The target is a DUF4258 domain-containing protein from Sphingomonadaceae.

Target sequence: MIAFDIDDAGIHTRGRSSLTRHARQRMKDRSIPLSIIEALLDFGERMPCGNGTETCFFTKKSWRHFAAYLGLEARYFERYRSVYVVVANDGEVITTCWRH

Starting minibinder: NDELSEKQRLVLNKAKAFGIIDEFLANPGVTKKQKKELKKAKKKIKKAKNLKEFKKHAQSLKKFVEKIEADIEKRKNQ

Computed backbone of the complex, before any changes:
Amino acid sequence: MIAFDIDDAGIHTRGRSSLTRHARQRMKDRSIPLSIIEALLDFGERMPCGNGTETCFFTKKSWRHFAAYLGLEARYFERYRSVYVVVANDGEVITTCWRH
Amino acid sequence: NDELSEKQRLVLNKAKAFGIIDEFLANPGVTKKQKKELKKAKKKIKKAKNLKEFKKHAQSLKKFVEKIEADIEKRKNQ
């Protein structure tokens, strides 16, 4: 079953992502929009870190897939290609950052 | 978050809805008739000009996919 919620801000496939206080602070410090974090969790690739967490990020393939859904407007989102998140076992976002 | 424009939020929300629709279109349990209706829903969502219009079509999509999942579950129990 695909669960999603709809409110005035839009569609939320994860019931509005749970973030730690640390992750919320990093969002603000690094100017990473919540909507981008949600898109990354929906479309990005996950790679285990070996310590029970996962890194979620766009690969070349996963970005192309996401961009196909965005259409021509994908060019306005290209800078967000370098964003990643670290996710705990329980699905909580621990932190977010720009890749180099 | 407030850093994205309304247009950017609309584009992202459409992308999410299209991903959901394509997941159902790829599901072998979805009938040909249901696929036709999913494609119609996709067109309506594509044409939405603002988040209010998007929300209307997304709510219709939610009801329809819930019906599809119920139909698939009934067939599993036969």

Nothing was measured in the lab: the structures were computed, and each effect was judged from a prediction model's assessment of the interface.

## Variant 1: Q59M

For Q59M, in the binder's third helix, the predicted outcome was essentially no change in affinity. Glutamine had rested against the target's I6, and methionine did the same. A more hydrophobic side chain apparently added little to that contact, and the starting design remained the best so far.

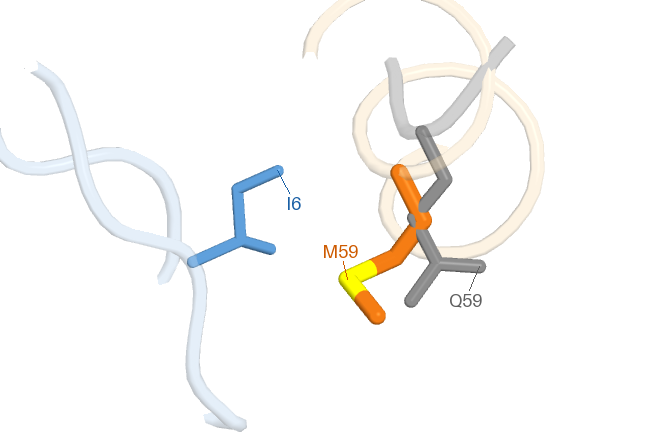
Close-up of Q59M beside the target's I6, with the old side chain in gray, the new one in orange and target residues in blue. Dashes in these pictures mark polar contacts in a single prediction; the text counts only contacts that most of the models share.

## Variant 2: A15K and F18V

Following A15K and F18V in the first helix, the modelled complex was far less stable. Both original residues had lain against the target's Y69. Lysine kept that contact and reached L70, but valine made no lasting contact, and the binder's V11, L12 and K16 each lost a neighbor on the target. A long, charged side chain may have crowded the helix, or the missing ring may have mattered. The pair could not separate these explanations, and both edits were dropped.

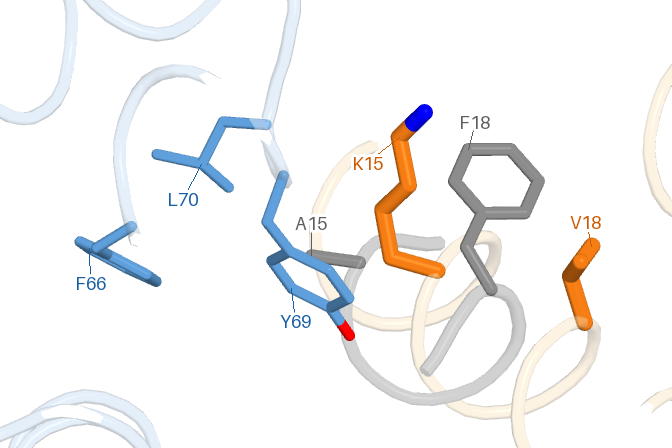
Close-up of A15K and F18V with the target's F66, Y69 and L70.

## Variant 3: A17L and G19Y

Per the model, A17L and G19Y together probably boosted affinity. In the first helix, A17 had made no consistent contact and G19 had only grazed the target's Y69. Leucine now reached the target's F4, while tyrosine settled against D42, F43, H65 and Y69.

Both edits put nonpolar bulk beside aromatic target surface, and replacing glycine may also have steadied the helix. These gains presumably outweighed the contacts lost by the binder's N13, F24 and V65, though neither edit could be credited alone. This became the best design so far.

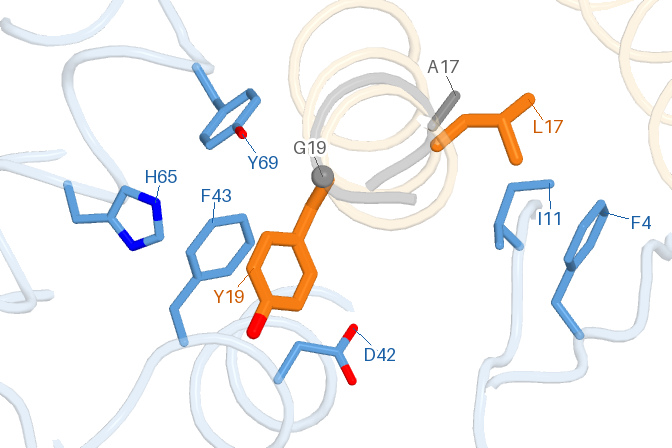
Close-up of A17L and G19Y with the target's F4, I11, D42, F43, H65 and Y69.

## Variant 4: L4V and F18Y

For L4V and F18Y, the prediction was a loss of affinity. In the binder's N-terminal loop, L4 had touched the target's P33 and Y80, whereas the shorter valine reached only P33. Tyrosine at 18 leaned on the target's Y69 as phenylalanine had, although the binder's A15 slipped off L70. The shortened reach at position 4 was a plausible cause, but the edits were not tested apart. Neither was kept.

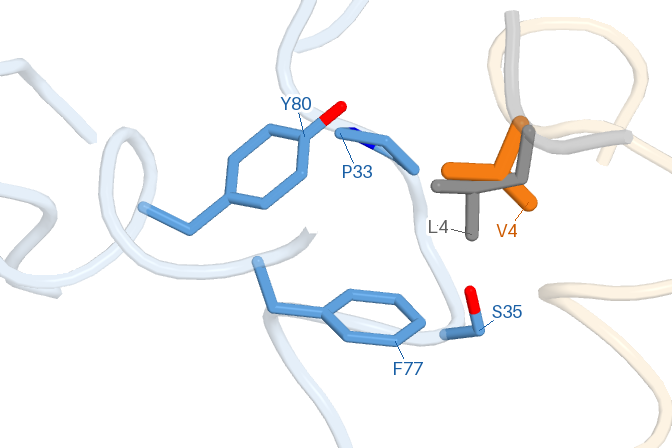
Close-up of L4V with the target's P33, S35, F77 and Y80.

## Variant 5: N1S

With N1S, the modelled complex was about equally stable. The asparagine at the binder's tip had no persistent partner, and serine merely brushed the target's S31. A chain end so loosely engaged probably had little to gain or lose, and N1 stayed.

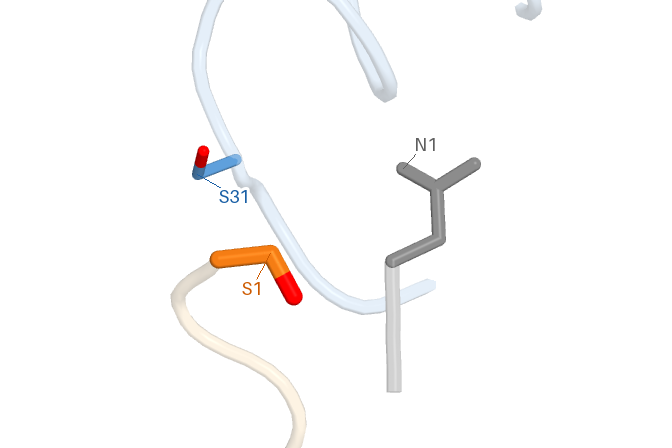
Close-up of N1S near the target's S31, with the old binder laid onto the new pose.

## Variant 6: F54V

According to the model, F54V probably left affinity unaltered. This third-helix phenylalanine had touched the target's I11, and valine fell short of it. Nearby, the binder's K55 traded its salt bridge with the target's D8 for hydrogen bonds to the backbone of D7 and D8. Either the ring contributed little or such adjustments made up for it. The edit was not carried forward.

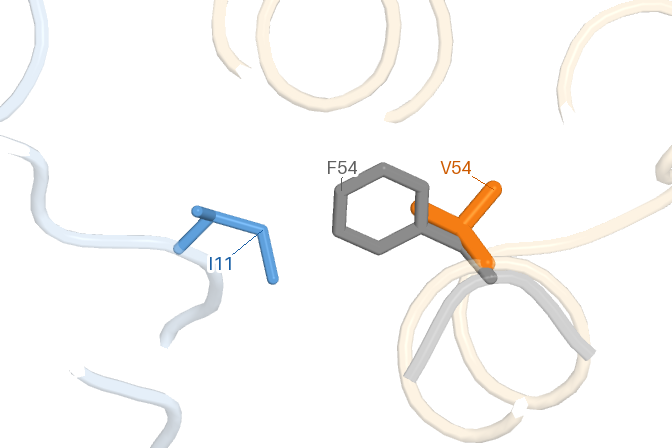
Close-up of F54V with the target's I11.

## Variant 7: K7V

The predicted outcome of K7V was no real change in affinity. Early in the first helix, lysine had formed a salt bridge with the target's E73, and valine offered no replacement contact. Ion pairs near solvent often contribute little because water competes for both charges, which may have been the case here. K7 was retained.

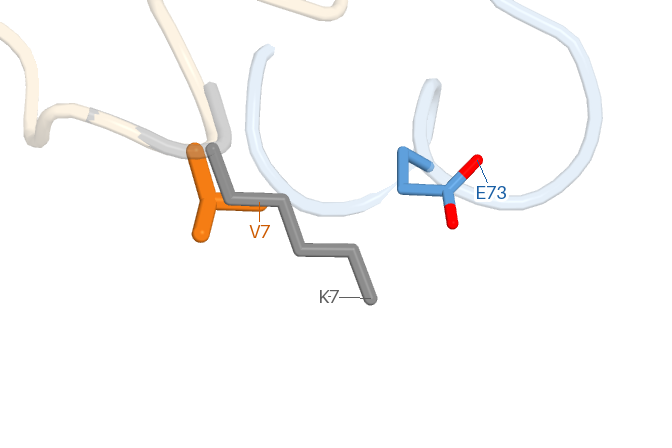
Close-up of K7V with the target's E73.

## Variant 8: L61F

After L61F, the computed complex was about as stable as before. Leucine in the third helix had sat against the target's F4, and phenylalanine took over that contact without finding another. Either hydrophobic side chain seemed adequate, and the best design so far kept leucine.

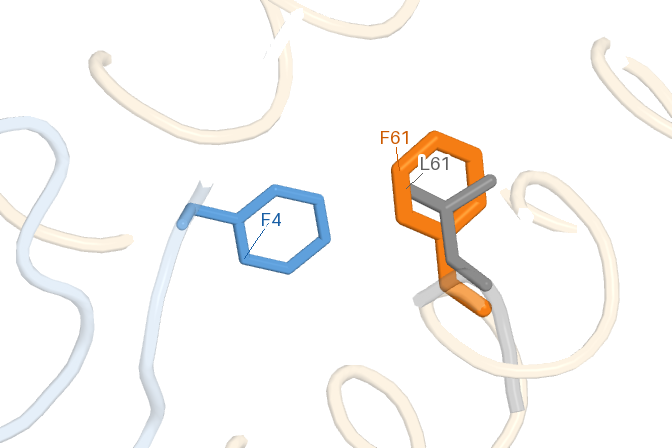
Close-up of L61F with the target's F4.

## Variant 9: Q59T

Per the model, Q59T probably did not alter affinity. The shorter threonine only skimmed the target's I6, which glutamine had contacted more fully. Together with the methionine variant, this suggested that little depended on position 59. Glutamine stayed.

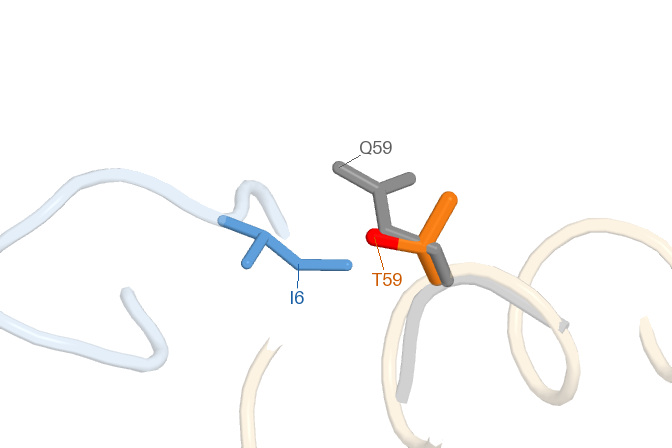
Close-up of Q59T with the target's I6.

## Variant 10: A15S

For A15S, the prediction was roughly unchanged affinity. Alanine had nestled against the target's Y69 and L70. Serine held only Y69, while the binder's K16 gained a hydrogen bond to the target's S35. A small polar residue thus seemed tolerable here, which left open whether lysine's bulk or charge had been a problem earlier. The edit was not adopted.

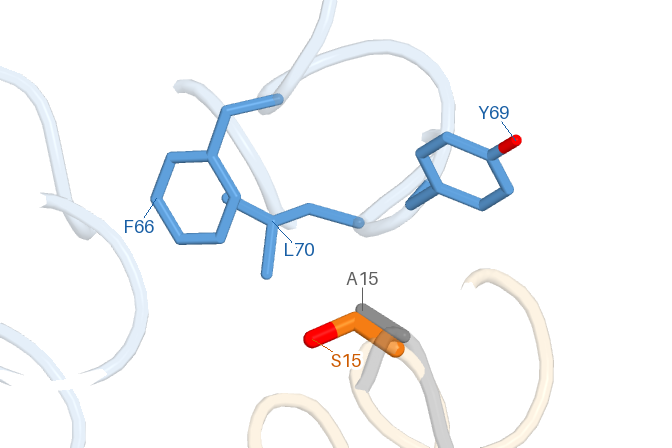
Close-up of A15S with the target's F66, Y69 and L70.

## Variant 11: Q8L and L12N

Following Q8L and L12N, the complex was predicted to be far less stable. In the first helix, Q8 had lain against the target's F77, and L12 among S35, F66 and F77. The model could not place the variant with confidence, so the new contacts were unknown. A polar amide would be costly to bury between aromatic rings, making L12N a reasonable suspect, but Q8L could have contributed. Both were discarded.

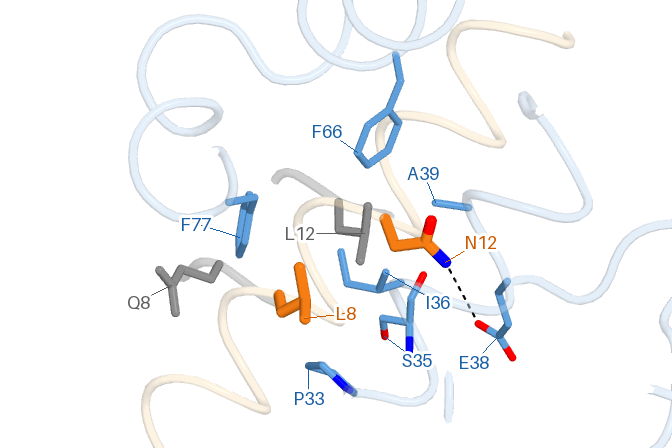
Close-up of Q8L and L12N with the target's P33, S35, I36, E38, A39, F66 and F77.

## Variant 12: K16R

By the model's account, K16R probably raised affinity. Midway along the first helix, lysine had touched the target's I11, hydrogen-bonded to its backbone and formed a salt bridge with E38. Arginine preserved all of this, lay along E38 and A39, and added a salt bridge to D42.

Its longer reach and broad guanidinium group likely let it serve both acidic residues, which sit a turn apart on a target helix. As the only edit, K16R could take the credit, and the variant became the best design so far.

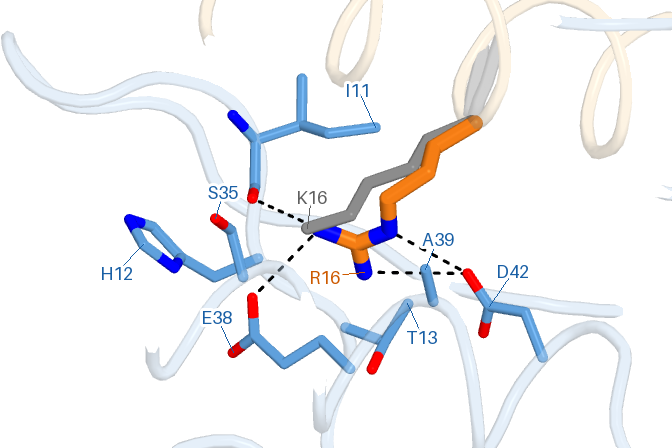
Close-up of K16R with the target's I11, H12, T13, S35, E38, A39 and D42.

## Variant 13: I20Y and E69N

For I20Y and E69N, the predicted outcome was a gain of affinity. Isoleucine in the first helix had contacted the target's I2 and F4. Tyrosine kept both, extended to T13 and D42, and hydrogen-bonded to D42. A ring tipped with a hydroxyl seemed well suited to a site running from nonpolar residues to a carboxylate.

In the third helix, asparagine stayed against the target's M1, as glutamate had, and made a hydrogen bond to the backbone of I2. The binder's N13, meanwhile, lost its bond to the target's I11 backbone. Each edit's share of the gain was unresolved, and both were carried forward.

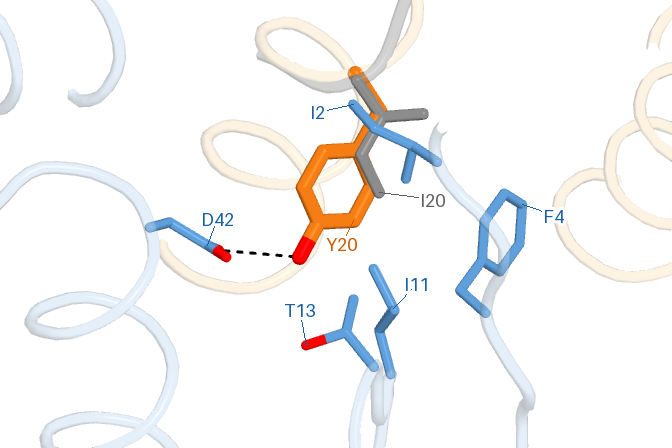
Close-up of I20Y with the target's I2, F4, I11, T13 and D42.

## Variant 14: F24Y

With F24Y, the modelled complex was about equally stable. Late in the first helix, phenylalanine had covered the target's M1 and I2. Tyrosine stayed on I2 and hydrogen-bonded to its backbone but let go of M1, and the binder's E23 came away from I2. The new bond may simply have offset the lost packing. F24 was retained.

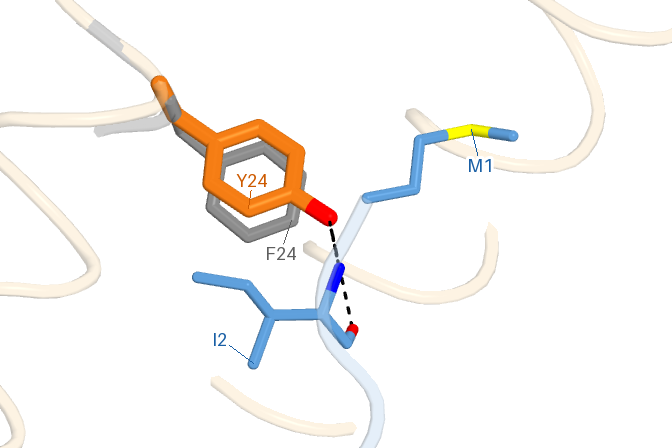
Close-up of F24Y with the target's M1 and I2.

## Variant 15: L12H and L17H

Per the model, L12H and L17H probably lowered affinity by a large margin. Histidine at 12 kept leucine's target neighbors, S35, F66 and F77, and added a hydrogen bond to the S35 backbone. Histidine at 17, however, left the target's F4 and I11 for I6. The binder shifted as a whole, with its V11 losing the target's F77 and its R16 losing the bond to the I11 backbone.

Polar rings probably fitted these hydrophobic sites poorly, even with a new hydrogen bond. That agreed with the earlier variant containing L12N, although neither isolated position 12. Both leucines stayed.

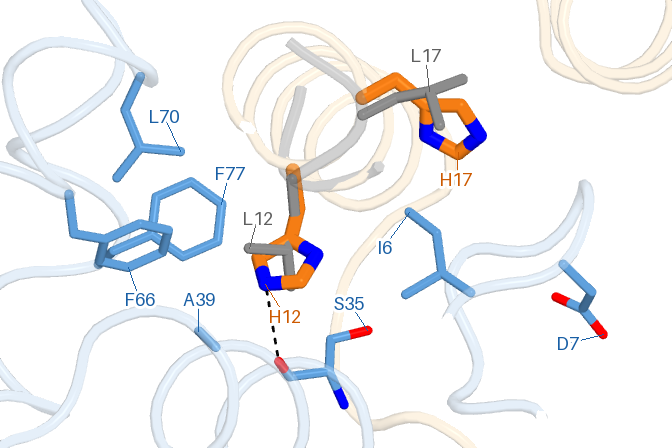
Close-up of L12H and L17H with the target's I6, D7, S35, A39, F66, L70 and F77.

## Variant 16: F18R

The prediction for F18R was little or no change in affinity. Arginine lay against the target's Y69, as phenylalanine had, and hydrogen-bonded to its backbone. Elsewhere, the binder's R9, N69 and I72 lost contacts near the target's N-terminus. Position 18 apparently did not need an aromatic ring, provided perhaps that its side chain could reach the target. The edit was not kept.

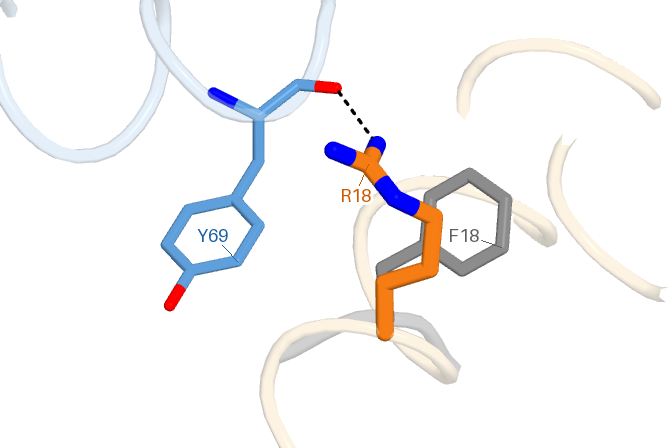
Close-up of F18R with the target's Y69.

## Variant 17: Y19L and F24W

Following Y19L and F24W, the computed complex was about as stable as the best design so far. Leucine at 19 kept the target's D42, F43 and Y69 but gave up H65. Tryptophan at 24 added the target's F4 to M1 and I2, while the binder's Y20 lost F4. Position 19 may mainly need hydrophobic bulk, or a loss there may have been balanced at 24. Neither edit was adopted.

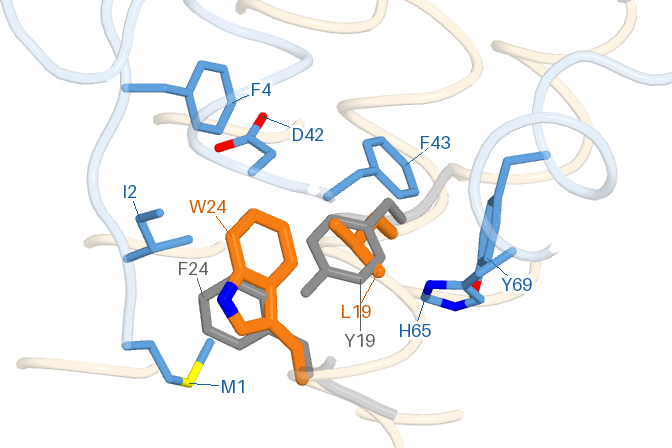
Close-up of Y19L and F24W with the target's M1, I2, F4, D42, F43, H65 and Y69.

## The final design

The best design overall was variant 13, carrying K16R, A17L, G19Y, I20Y and E69N. It was predicted to bind far better than the starting design, with a confidently modelled interface.

Final sequence: NDELSEKQRLVLNKARLFYYIDEFLANPGVTKKQKKELKKAKKKIKKAKNLKEFKKHAQSLKKFVEKINADIEKRKNQ

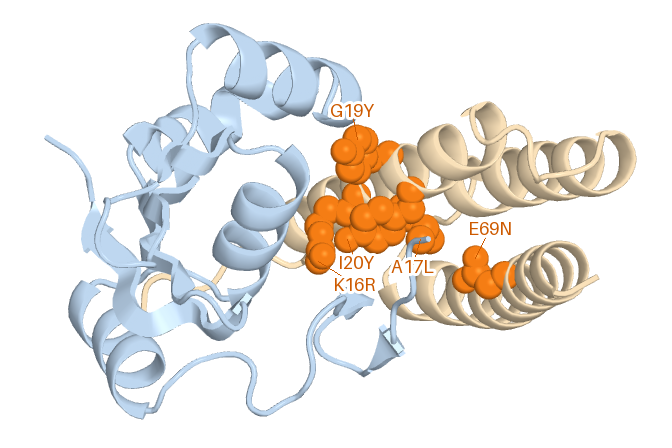
The whole final complex, with the target in pale blue, the binder in pale orange and the side chains that differ from the start as orange spheres.

## What this target wants

The predictions favored a binder whose first helix carried most of the interface. They favored leucine at 12 against the target's F66 and F77, leucine at 17 against F4 and I11, and a large hydrophobic or aromatic residue at 19 against F43 and Y69. Arginine at 16, bridging the target's E38 and D42, was the one gain traced to a single edit. Tyrosine at 20, also bonding to D42, was favored in combination with asparagine at 69 by the target's N-terminus.

Around this core, the model supported a small residue at binder position 15, a side chain at 18 long enough to reach the target's Y69, and leucine at 4 to span P33 and Y80. Binder positions 1, 7, 24, 54, 59 and 61 tolerated the substitutions tried, without predicted benefit.

The changes to avoid were inferred from paired edits, so each remained tentative: polar residues at 12 and 17, lysine at 15 with valine at 18, and a shorter side chain at 4. New hydrogen bonds did not reliably help. The predictions favored them most where the surrounding hydrophobic packing was preserved or extended.